# Reshaping an antibody's interface with a nucleotide modification associated domain

The target was a nucleotide modification associated domain-containing protein: MTDIETFETQYPELSAEFKLVQQEMYELFARKQMDYGLSNIALGGDLNNKEDKNFSLTGLSIRLTDKVSRLRNLIKSGKNYVPGEGQEDTFIDIANYGIIGILVGRNKWK

The starting Fv, numbered sequentially along each chain, was: VH: QVQLVQSGAEVKKPGASVKVSCKASGYNFSLYFINWVRQAPGQGLEWIGWILGEGGITKYNEKFKGRVTMTRDTSISTAYMELSRLRSDDTAVYYCATSSLESFFILRYWGQGTLVTVSS VL: DIQMTQSPSSLSASVGDRVTITCKASQNKDNNLAWFQQKPGKAPKALIYSIKRLQSGVPSRFSGSGSGTDFTLTISSLQPEDFATYYCQQLLNKQFTFGQGTKLEIK

Here is the predicted structure of the unmutated complex.
């Protein structure tokens, strides 16, 4: 058995919940992209151009830094975690920006 | 509330330079672009360029390249636009306007404008 | 060169009229188009972004539509406060480009 098959066998509920969250993240991503399109990540540039790609990745890193700061502030405020509210939305944004960064790096943001 | 407050009107002679300031409040300055847009009397809007608060990265309209310099001071949340070798056709109201890294294409908040008059 | 051409350059209309202003882009890759309102002596005010989405606080009588290179701003029932100059604006190649403006005057 592969390590993946072994994990899914030993942790079936965690495996299912992880995949469920991935689907929820994709649905939010897809809805936002219908509103903004591809150029928002590219900051109006051409991602086939090395400088524009680097600028896009720089913009993503800045957005991630802001989201991490927001998350730290929400945790520091002492509010209990409530699914579907502030903290969760921030985690989802961070994860989706991570995936977008991978897609930009692979030249798949097109 | 997001607010952009610009420096006061300027009167300049041809060949001089002008430096207009734009002080931002109500948001994290580093996450936003400050765009500069001008409007000559009776004319439309003309984009000059933008500067990103983080790192000070700039993009200039080619028409102004070589005459425009955009800077910022993050410690006081202020952006600057300097236009050199002024001509009479540089007479205009100069606006600053924000866009964000999350909504780069949206110029949502605007300063009040700064009239620059170039006359001999 | 990226150009934005508005039509008409000016128009006269009465309160209650339906008004349509068009904008044609020379190029468009991402459908990032906005509309602005400007009154004399004031800074432009953003009305619409992403072709059809209203900015917060903008009345529902304003609507945007279009695709490709052809875009429309519609005011469904003109009000006295809507007499202004309207600009379309595109973001392309990291640059903002404005249309030449459409002046809307009271008839």
């Amino acid at each position: 058995m592969t390590d993946i098959e072994t994990f899914e066998t030993q942790y079936p509920e965690l495996s299912a919940e992880f995949k469920l969250v991935q689907q929820e993240m994709y649905e939010l991503f897809a809805r936002k992209q219908m509103d903004y399109g591809l150029s928002n990540i590219a900051l109006g540039g051409d991602l086939n151009n090395k400088e524009d790609k680097n600028f896009s990745l720089t913009g993503l890193s800045i957005r991630l830094t802001d989201k991490v700061s927001r998350l730290r502030n929400l945790i520091k405020s002492g509010k209990n975690y409530v699914p579907g509210e502030g903290q969760e939305d921030t985690f989802i944004d961070i994860a989706n920006y991570g995936i977008i960064g991978i897609l930009v790096g692979r030249n798949k943001w097109k | 509330q997001v607010q952009l407050v610009q420096s006061g009107a300027e009167v300049k002679k041809p060949g001089a330079s002008v430096k207009v300031s734009c002080k931002a409040s109500g948001y994290n300055f580093s996450l936003y672009f400050i765009n500069w847009v001008r409007q000559a009397p009776g004319q439309g809007l003309e984009w000059i360029g933008w500067i990103l608060g983080e790192g000070g990265i700039t993009k200039y309209n080619e028409k102004f390249k070589g005459r425009v310099t955009m800077t910022r001071d993050t410690s006081i949340s202020t952006a600057y636009m300097e236009l050199s070798r002024l001509r009479s056709d540089d007479t205009a109201v100069y606006y600053c306007a924000t866009s964000s890294l999350e909504s780069f294409f949206i110029l949502r908040y605007w300063g009040q404008g700064t009239l620059v008059t170039v006359s001999s | 060169d990226i150009q934005m051409t508005q039509s008409p350059s000016s128009l006269s209309a009465s309160v209650g009229d339906r008004v349509t202003i068009t904008c044609k882009a020379s190029q468009n890759k991402d459908n990032n188009l906005a509309w602005f309102q400007q009154k004399p002596g004031k800074a432009p005010k953003a009305l619409i972004y992403s072709i059809k989405r209203l900015q917060s606080g903008v009345p529902s009588r304003f609507s945007g539509s279009g695709s490709g290179t052809d875009f429309t701003l519609t005011i469904s029932s003109l009000q006295p406060e809507d007499f202004a100059t309207y600009y379309c604006q595109q973001l392309l190649n990291k640059q903002f480009t404005f249309g030449q403006g459409t002046k809307l005057e009271i008839k």

All structures and outcomes here came from computation, with none measured in the laboratory.

## Around target F55 and S39

The first mutant was VH F33->L + VH W50->F + VL Y49->F. Both original VH rings rested on target F55, while VL Y49 grazed target Y36. All told, the mutant was predicted to bind about as before, so the starting design remained the current lead. VH F50 still met target F55 and VH L33 hardly did, while VL F49 settled against target Y36, perhaps offsetting that loss.

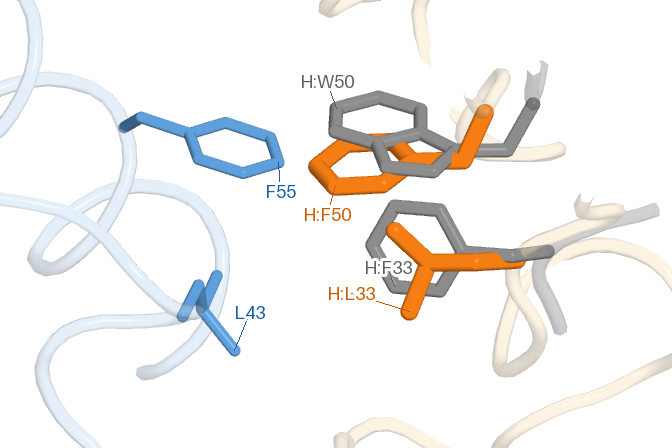
VH W50->F + VH F33->L near target L43 and F55, with old side chains gray, new ones orange and target residues blue. These views use one predicted model apiece and draw its polar contacts as dashes; only those that persist from model to model count as bonds in the text.

In VH L52->S + VL D30->L + VL N32->L, the old leucine had brushed target F55 and I62. VL D30 had touched target S39, and VL N32 had hydrogen-bonded to it. The binder's predicted hold was weaker, and the current lead stayed. No reliable pose emerged, though a leucine side chain could not have supplied that hydrogen bond.

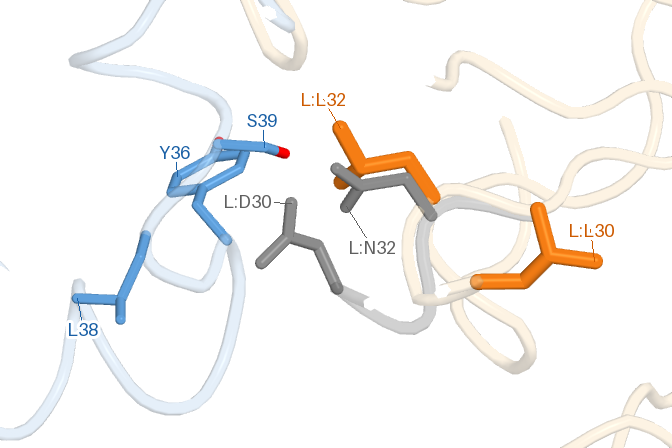
VL N32->L + VL D30->L, overlaid on the earlier pose, beside target Y36, L38 and S39.

VH F105->L + VL K94->R replaced a ring lying against target Y36 and N40, and a lysine that touched target G44 and G45 and paired with target D52. With these substitutions, predicted affinity rose, and the mutant became the current lead. VH L105 met target S39. VL R94 kept the salt bridge and a backbone hydrogen bond to target G44, and also reached target F55. Arginine's broad, flat tip may have added packing while preserving charge, but either substitution could have been responsible.

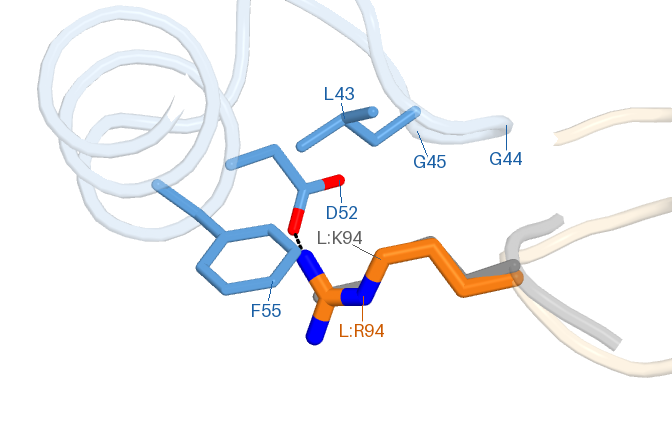
VL K94->R among target L43, G44, G45, D52 and F55.

## Target D35 to G44 and the neighbouring surface

VH F33->P + VH S103->P changed a ring now touching target L43 and F55, and a serine skimming target Y36 and N40. Computed affinity worsened sharply, and the mutant was dropped. It had no dependable pose; proline, which restricts the backbone and lacks an amide hydrogen, may have distorted either loop.

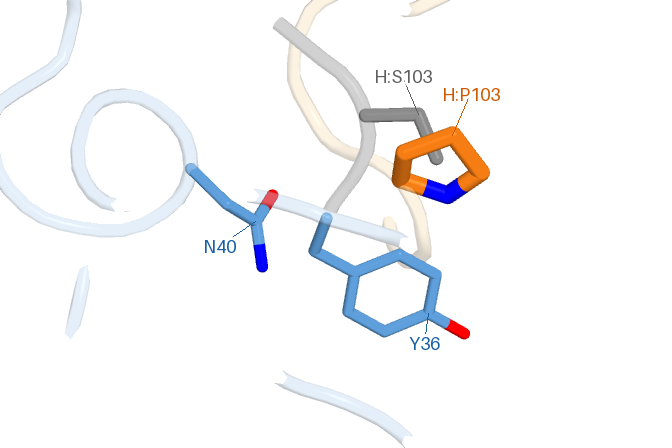
VH S103->P beside target Y36 and N40.

VH S103->L + VL R53->N altered the same serine and an arginine salt-bridged to target D35. Overall, modelled binding was about the same, leaving the current lead in place. In a shifted pose, VH L103 lay against target Y36 and N40, and VL N53 hydrogen-bonded to the backbone of target D35. These contacts may have balanced the lost charge pair.

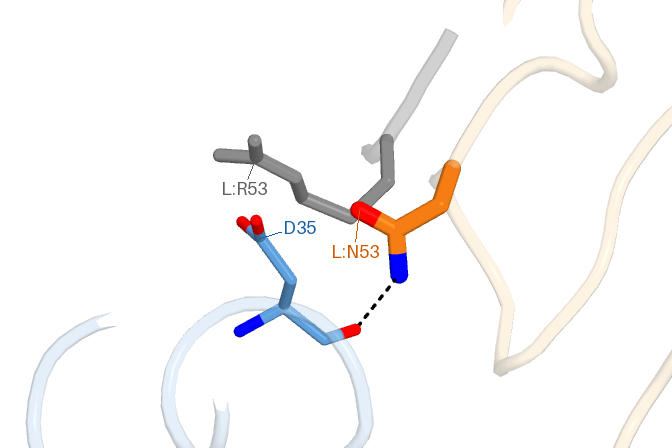
VL R53->N next to target D35.

VH L52->R + VL Y49->L replaced a leucine grazing target F55 and I62, and a framework tyrosine now resting on target Y36. In this mutant the predicted hold was weaker, so neither substitution was kept. VH R52 reached target I62, but VL L49 made no lasting contact and the pose moved. Losing the ring or placing a charge by a nonpolar patch could have been the cost.

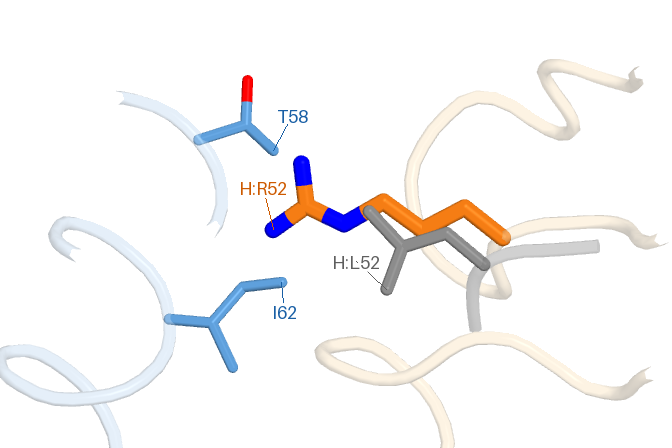
VH L52->R near target T58 and I62, with the old binder overlaid on the new pose.

Next came VH S100->E + VH F104->P + VL R94->T. The serine had no stable contact, the phenylalanine touched target L43 and G44 while its backbone bonded to target N40, and the arginine held target G44, D52 and F55. With these changes, expected affinity fell, and the current lead stood. VH E100 found no partner, VH P104 lost the backbone bond, and VL T94 touched only target F55. The missing polar links probably mattered.

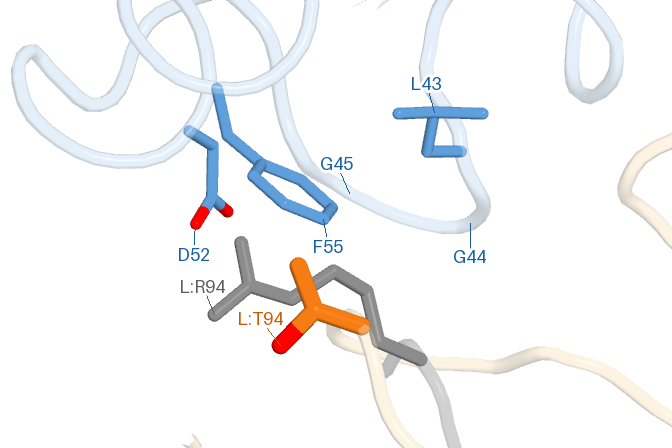
VL R94->T near target G44, D52 and F55.

VH S103->L + VL I51->V + VL R53->N revisited the serine near target Y36 and N40 and the arginine on target D35, along with an isoleucine lacking steady contact. Computed affinity was roughly maintained, and the mutant was not adopted. VH L103 and VL N53 repeated their earlier contacts while VL V51 stayed unengaged, suggesting that the valine mattered little.

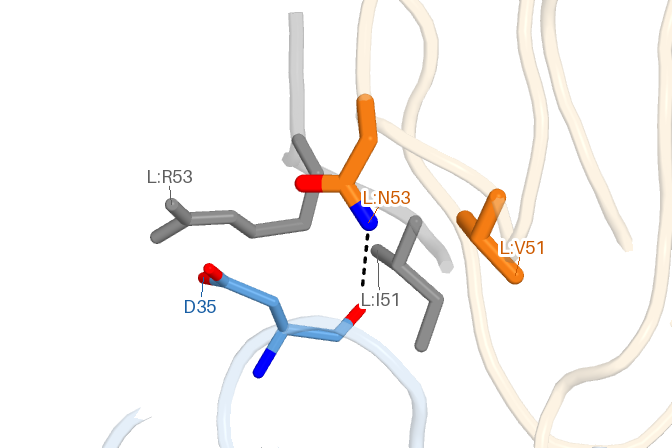
VL R53->N + VL I51->V with target D35.

VH I57->V + VH I106->S shortened one side chain leaning on target F55 and another just reaching target Y36. All told, predicted binding was hardly different, and the current lead remained. The pose shifted and neither new residue held a contact. Gains elsewhere, including VH F33 against target I62, may have compensated.

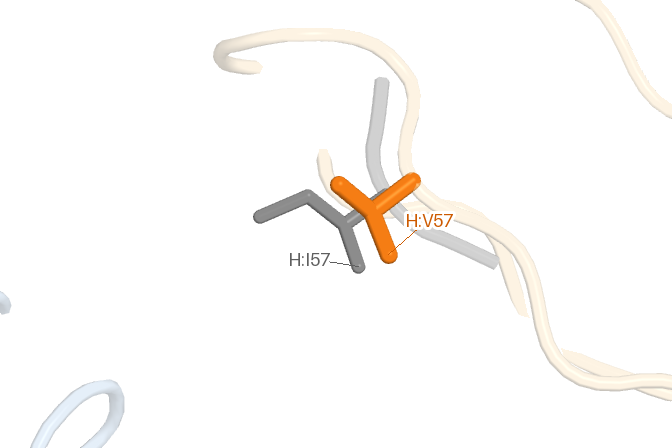
VH I57->V, with the old binder overlaid on the new pose and no target residue near enough to draw.

## The CDR3 loops and target N40, D52 and K67

VH L31->Y + VH E102->W + VL R94->Y replaced a leucine against target D66 and the salt-bridge partners of target K67 and D52. The modelled hold was far weaker, and the mutant was discarded. No trustworthy pose was found, but bulky neutral rings could not have reproduced either charge pair.

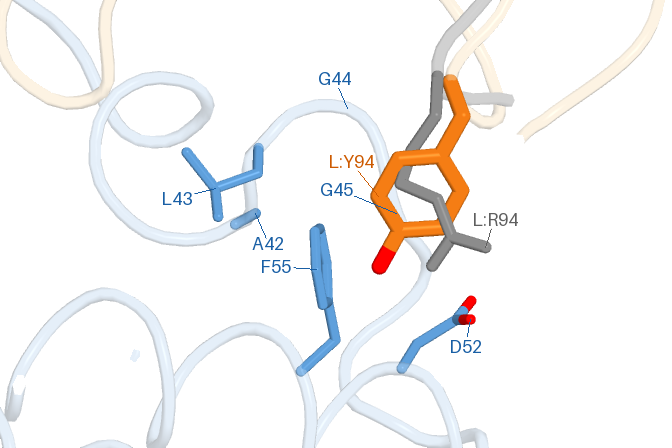
VL R94->Y beside target A42 to G45, D52 and F55.

In VH E54->A + VH F104->P + VL R94->A, the glutamate had touched target I62, the phenylalanine target N40, L43 and G44, and the arginine target G44, D52 and F55. When the binder carried all three, predicted affinity fell steeply, so the current lead stayed. The pose was uncertain. As in the earlier mutant with VH P104, losing the bonds to target N40 and D52 was a plausible cause.

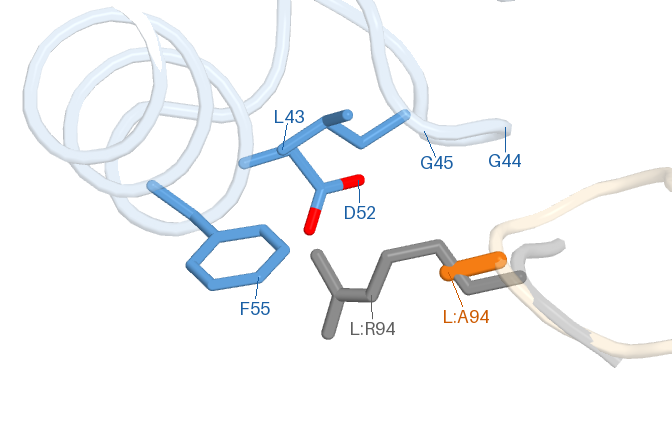
VL R94->A near target G44, D52 and F55.

VH E102->L + VH S103->M + VL D30->T changed the glutamate paired with target K67, the serine by target Y36 and N40, and an aspartate now hydrogen-bonded to target S39. Computed affinity worsened greatly, and nothing was carried forward. No reliable pose was available to explain it, although both mutants that put a hydrophobic residue at VH 102 fared badly, hinting that its charge mattered.

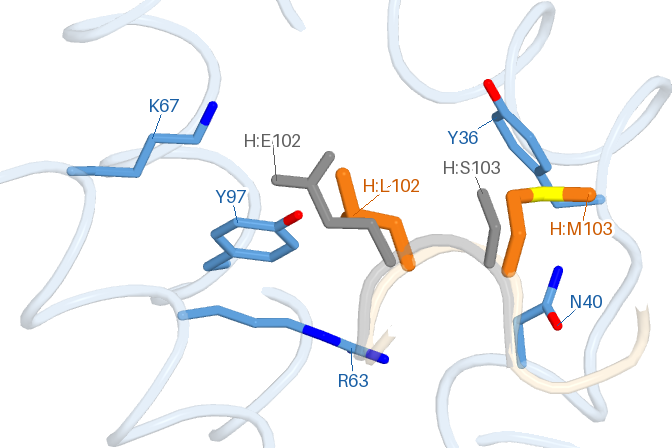
VH E102->L + VH S103->M among target Y36, N40, R63, K67 and Y97.

VH S103->L + VH F104->I + VL Q95->P altered that serine again, the ring on target L43 and G44, and a glutamine without steady contact. Altogether, this mutant was predicted to bind more strongly and became the current lead. Unlike proline, VH I104 preserved the backbone bond to target N40, and it nestled against target N40 and L43. VH L103 only brushed target N40 and VL P95 had no regular partner, but VH K59 gained a salt bridge to target E51. The loops may have seated better, though no single substitution could be credited.

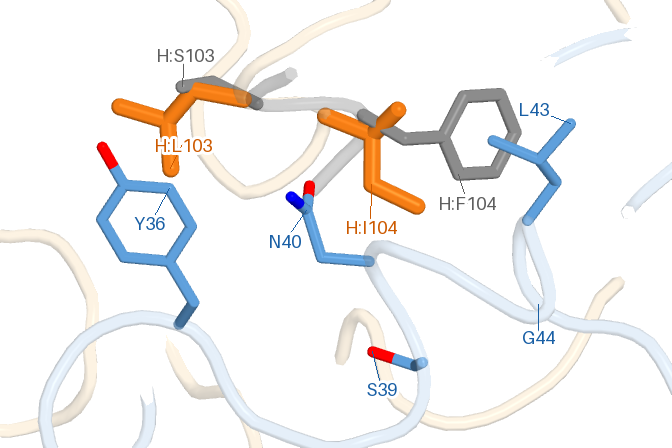
VH F104->I + VH S103->L by target Y36, S39, N40, L43 and G44.

## The CDR1 loops and their neighbours

VH I57->W + VL N32->E replaced an isoleucine on target F55 and the asparagine bonded to target S39. The predicted hold was weaker, and the current lead was retained. VH W57 touched target F55 and T58, and VL E32 bonded to the backbone of target L38 and S39. These broader contacts did not explain the decline; partly burying a charge was one possible cost.

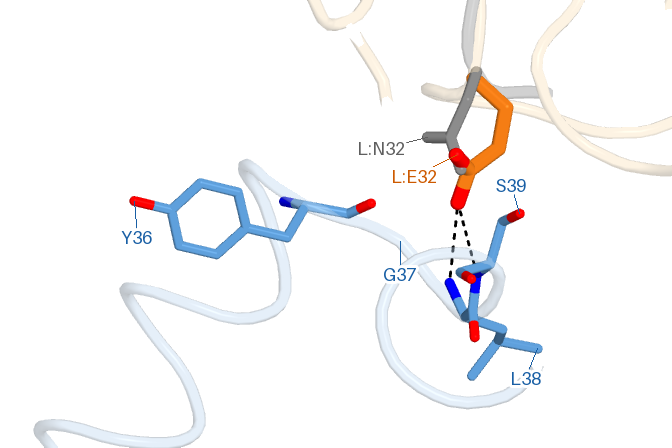
VL N32->E alongside target Y36, G37, L38 and S39.

VH L31->H + VH L105->Y + VL R94->K changed leucines touching target D66 and Y36, respectively, and the arginine bonded to target L43, G44 and D52. With this set, expected affinity dropped a long way, and it was set aside. VH H31 gained a hydrogen bond to target D66, but VH Y105 scarcely reached the target and VL K94 kept only its backbone bond to target G44. Lysine had reached target D52 in the starting design, so the loss probably depended on its surroundings.

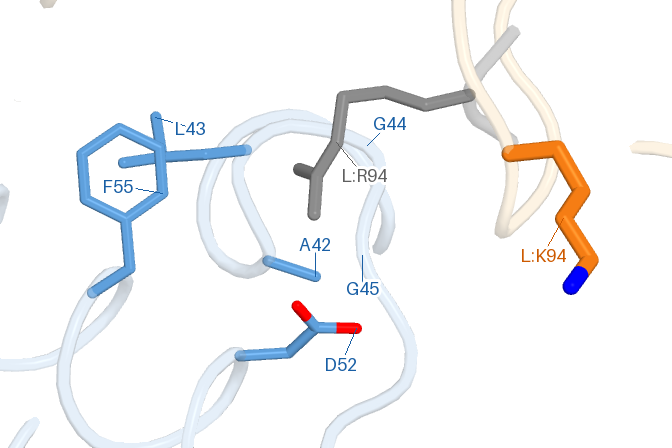
VL R94->K near target L43, G44, D52 and F55.

In VH Y32->L + VL N31->M + VL R53->N, only the arginine had held a steady contact, its salt bridge to target D35. Computed affinity improved, making this the current lead. VL N53 rested against target D35, while VH L32 and VL M31 made no lasting contact. Nearby, VH Y27 bonded to target D66 and VH L31 reached target I62 and T65. Since earlier mutants with VL R53->N had been neutral, an indirect adjustment of the CDR1 loops was plausible but unproven.

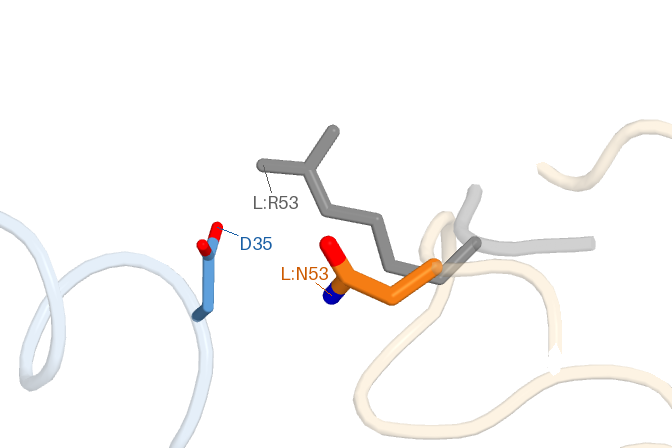
VL R53->N beside target D35.

## The whole interface

The best design, predicted to bind far better than the start, carried VH Y32->L + VH S103->L + VH F104->I + VH F105->L + VL N31->M + VL R53->N + VL K94->R + VL Q95->P.

Its sequence was: VH: QVQLVQSGAEVKKPGASVKVSCKASGYNFSLLFINWVRQAPGQGLEWIGWILGEGGITKYNEKFKGRVTMTRDTSISTAYMELSRLRSDDTAVYYCATSSLELILILRYWGQGTLVTVSS VL: DIQMTQSPSSLSASVGDRVTITCKASQNKDMNLAWFQQKPGKAPKALIYSIKNLQSGVPSRFSGSGSGTDFTLTISSLQPEDFATYYCQQLLNRPFTFGQGTKLEIK

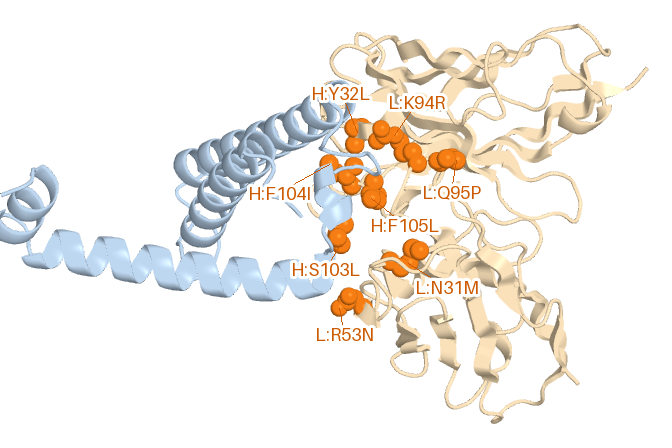
The final complex, with the target pale blue, the binder pale orange and side chains differing from the start as orange spheres.

The predictions favored a nonpolar core flanked by charge pairs, although substitutions always came in groups and individual roles remained inferences. Aliphatic side chains at VH 101, 103, 104 and 105 covered target Y36, N40, L43, I62 and R63, while rings at VH 33 and 50 met target L43 and F55. The favored polar partners were glutamate at VH 102 for target K67, arginine at VL 94 for target D52 and the G44 loop, and asparagine at VL 32 for target S39. VL 53 did not need a charge, and VH 57 tolerated valine.

The predictions argued against proline at VH 33, 103 or 104, hydrophobic replacements for VH E102, and uncharged residues at VL 94. They favored refining the packing while preserving the backbone hydrogen bonds to target N40 and G44.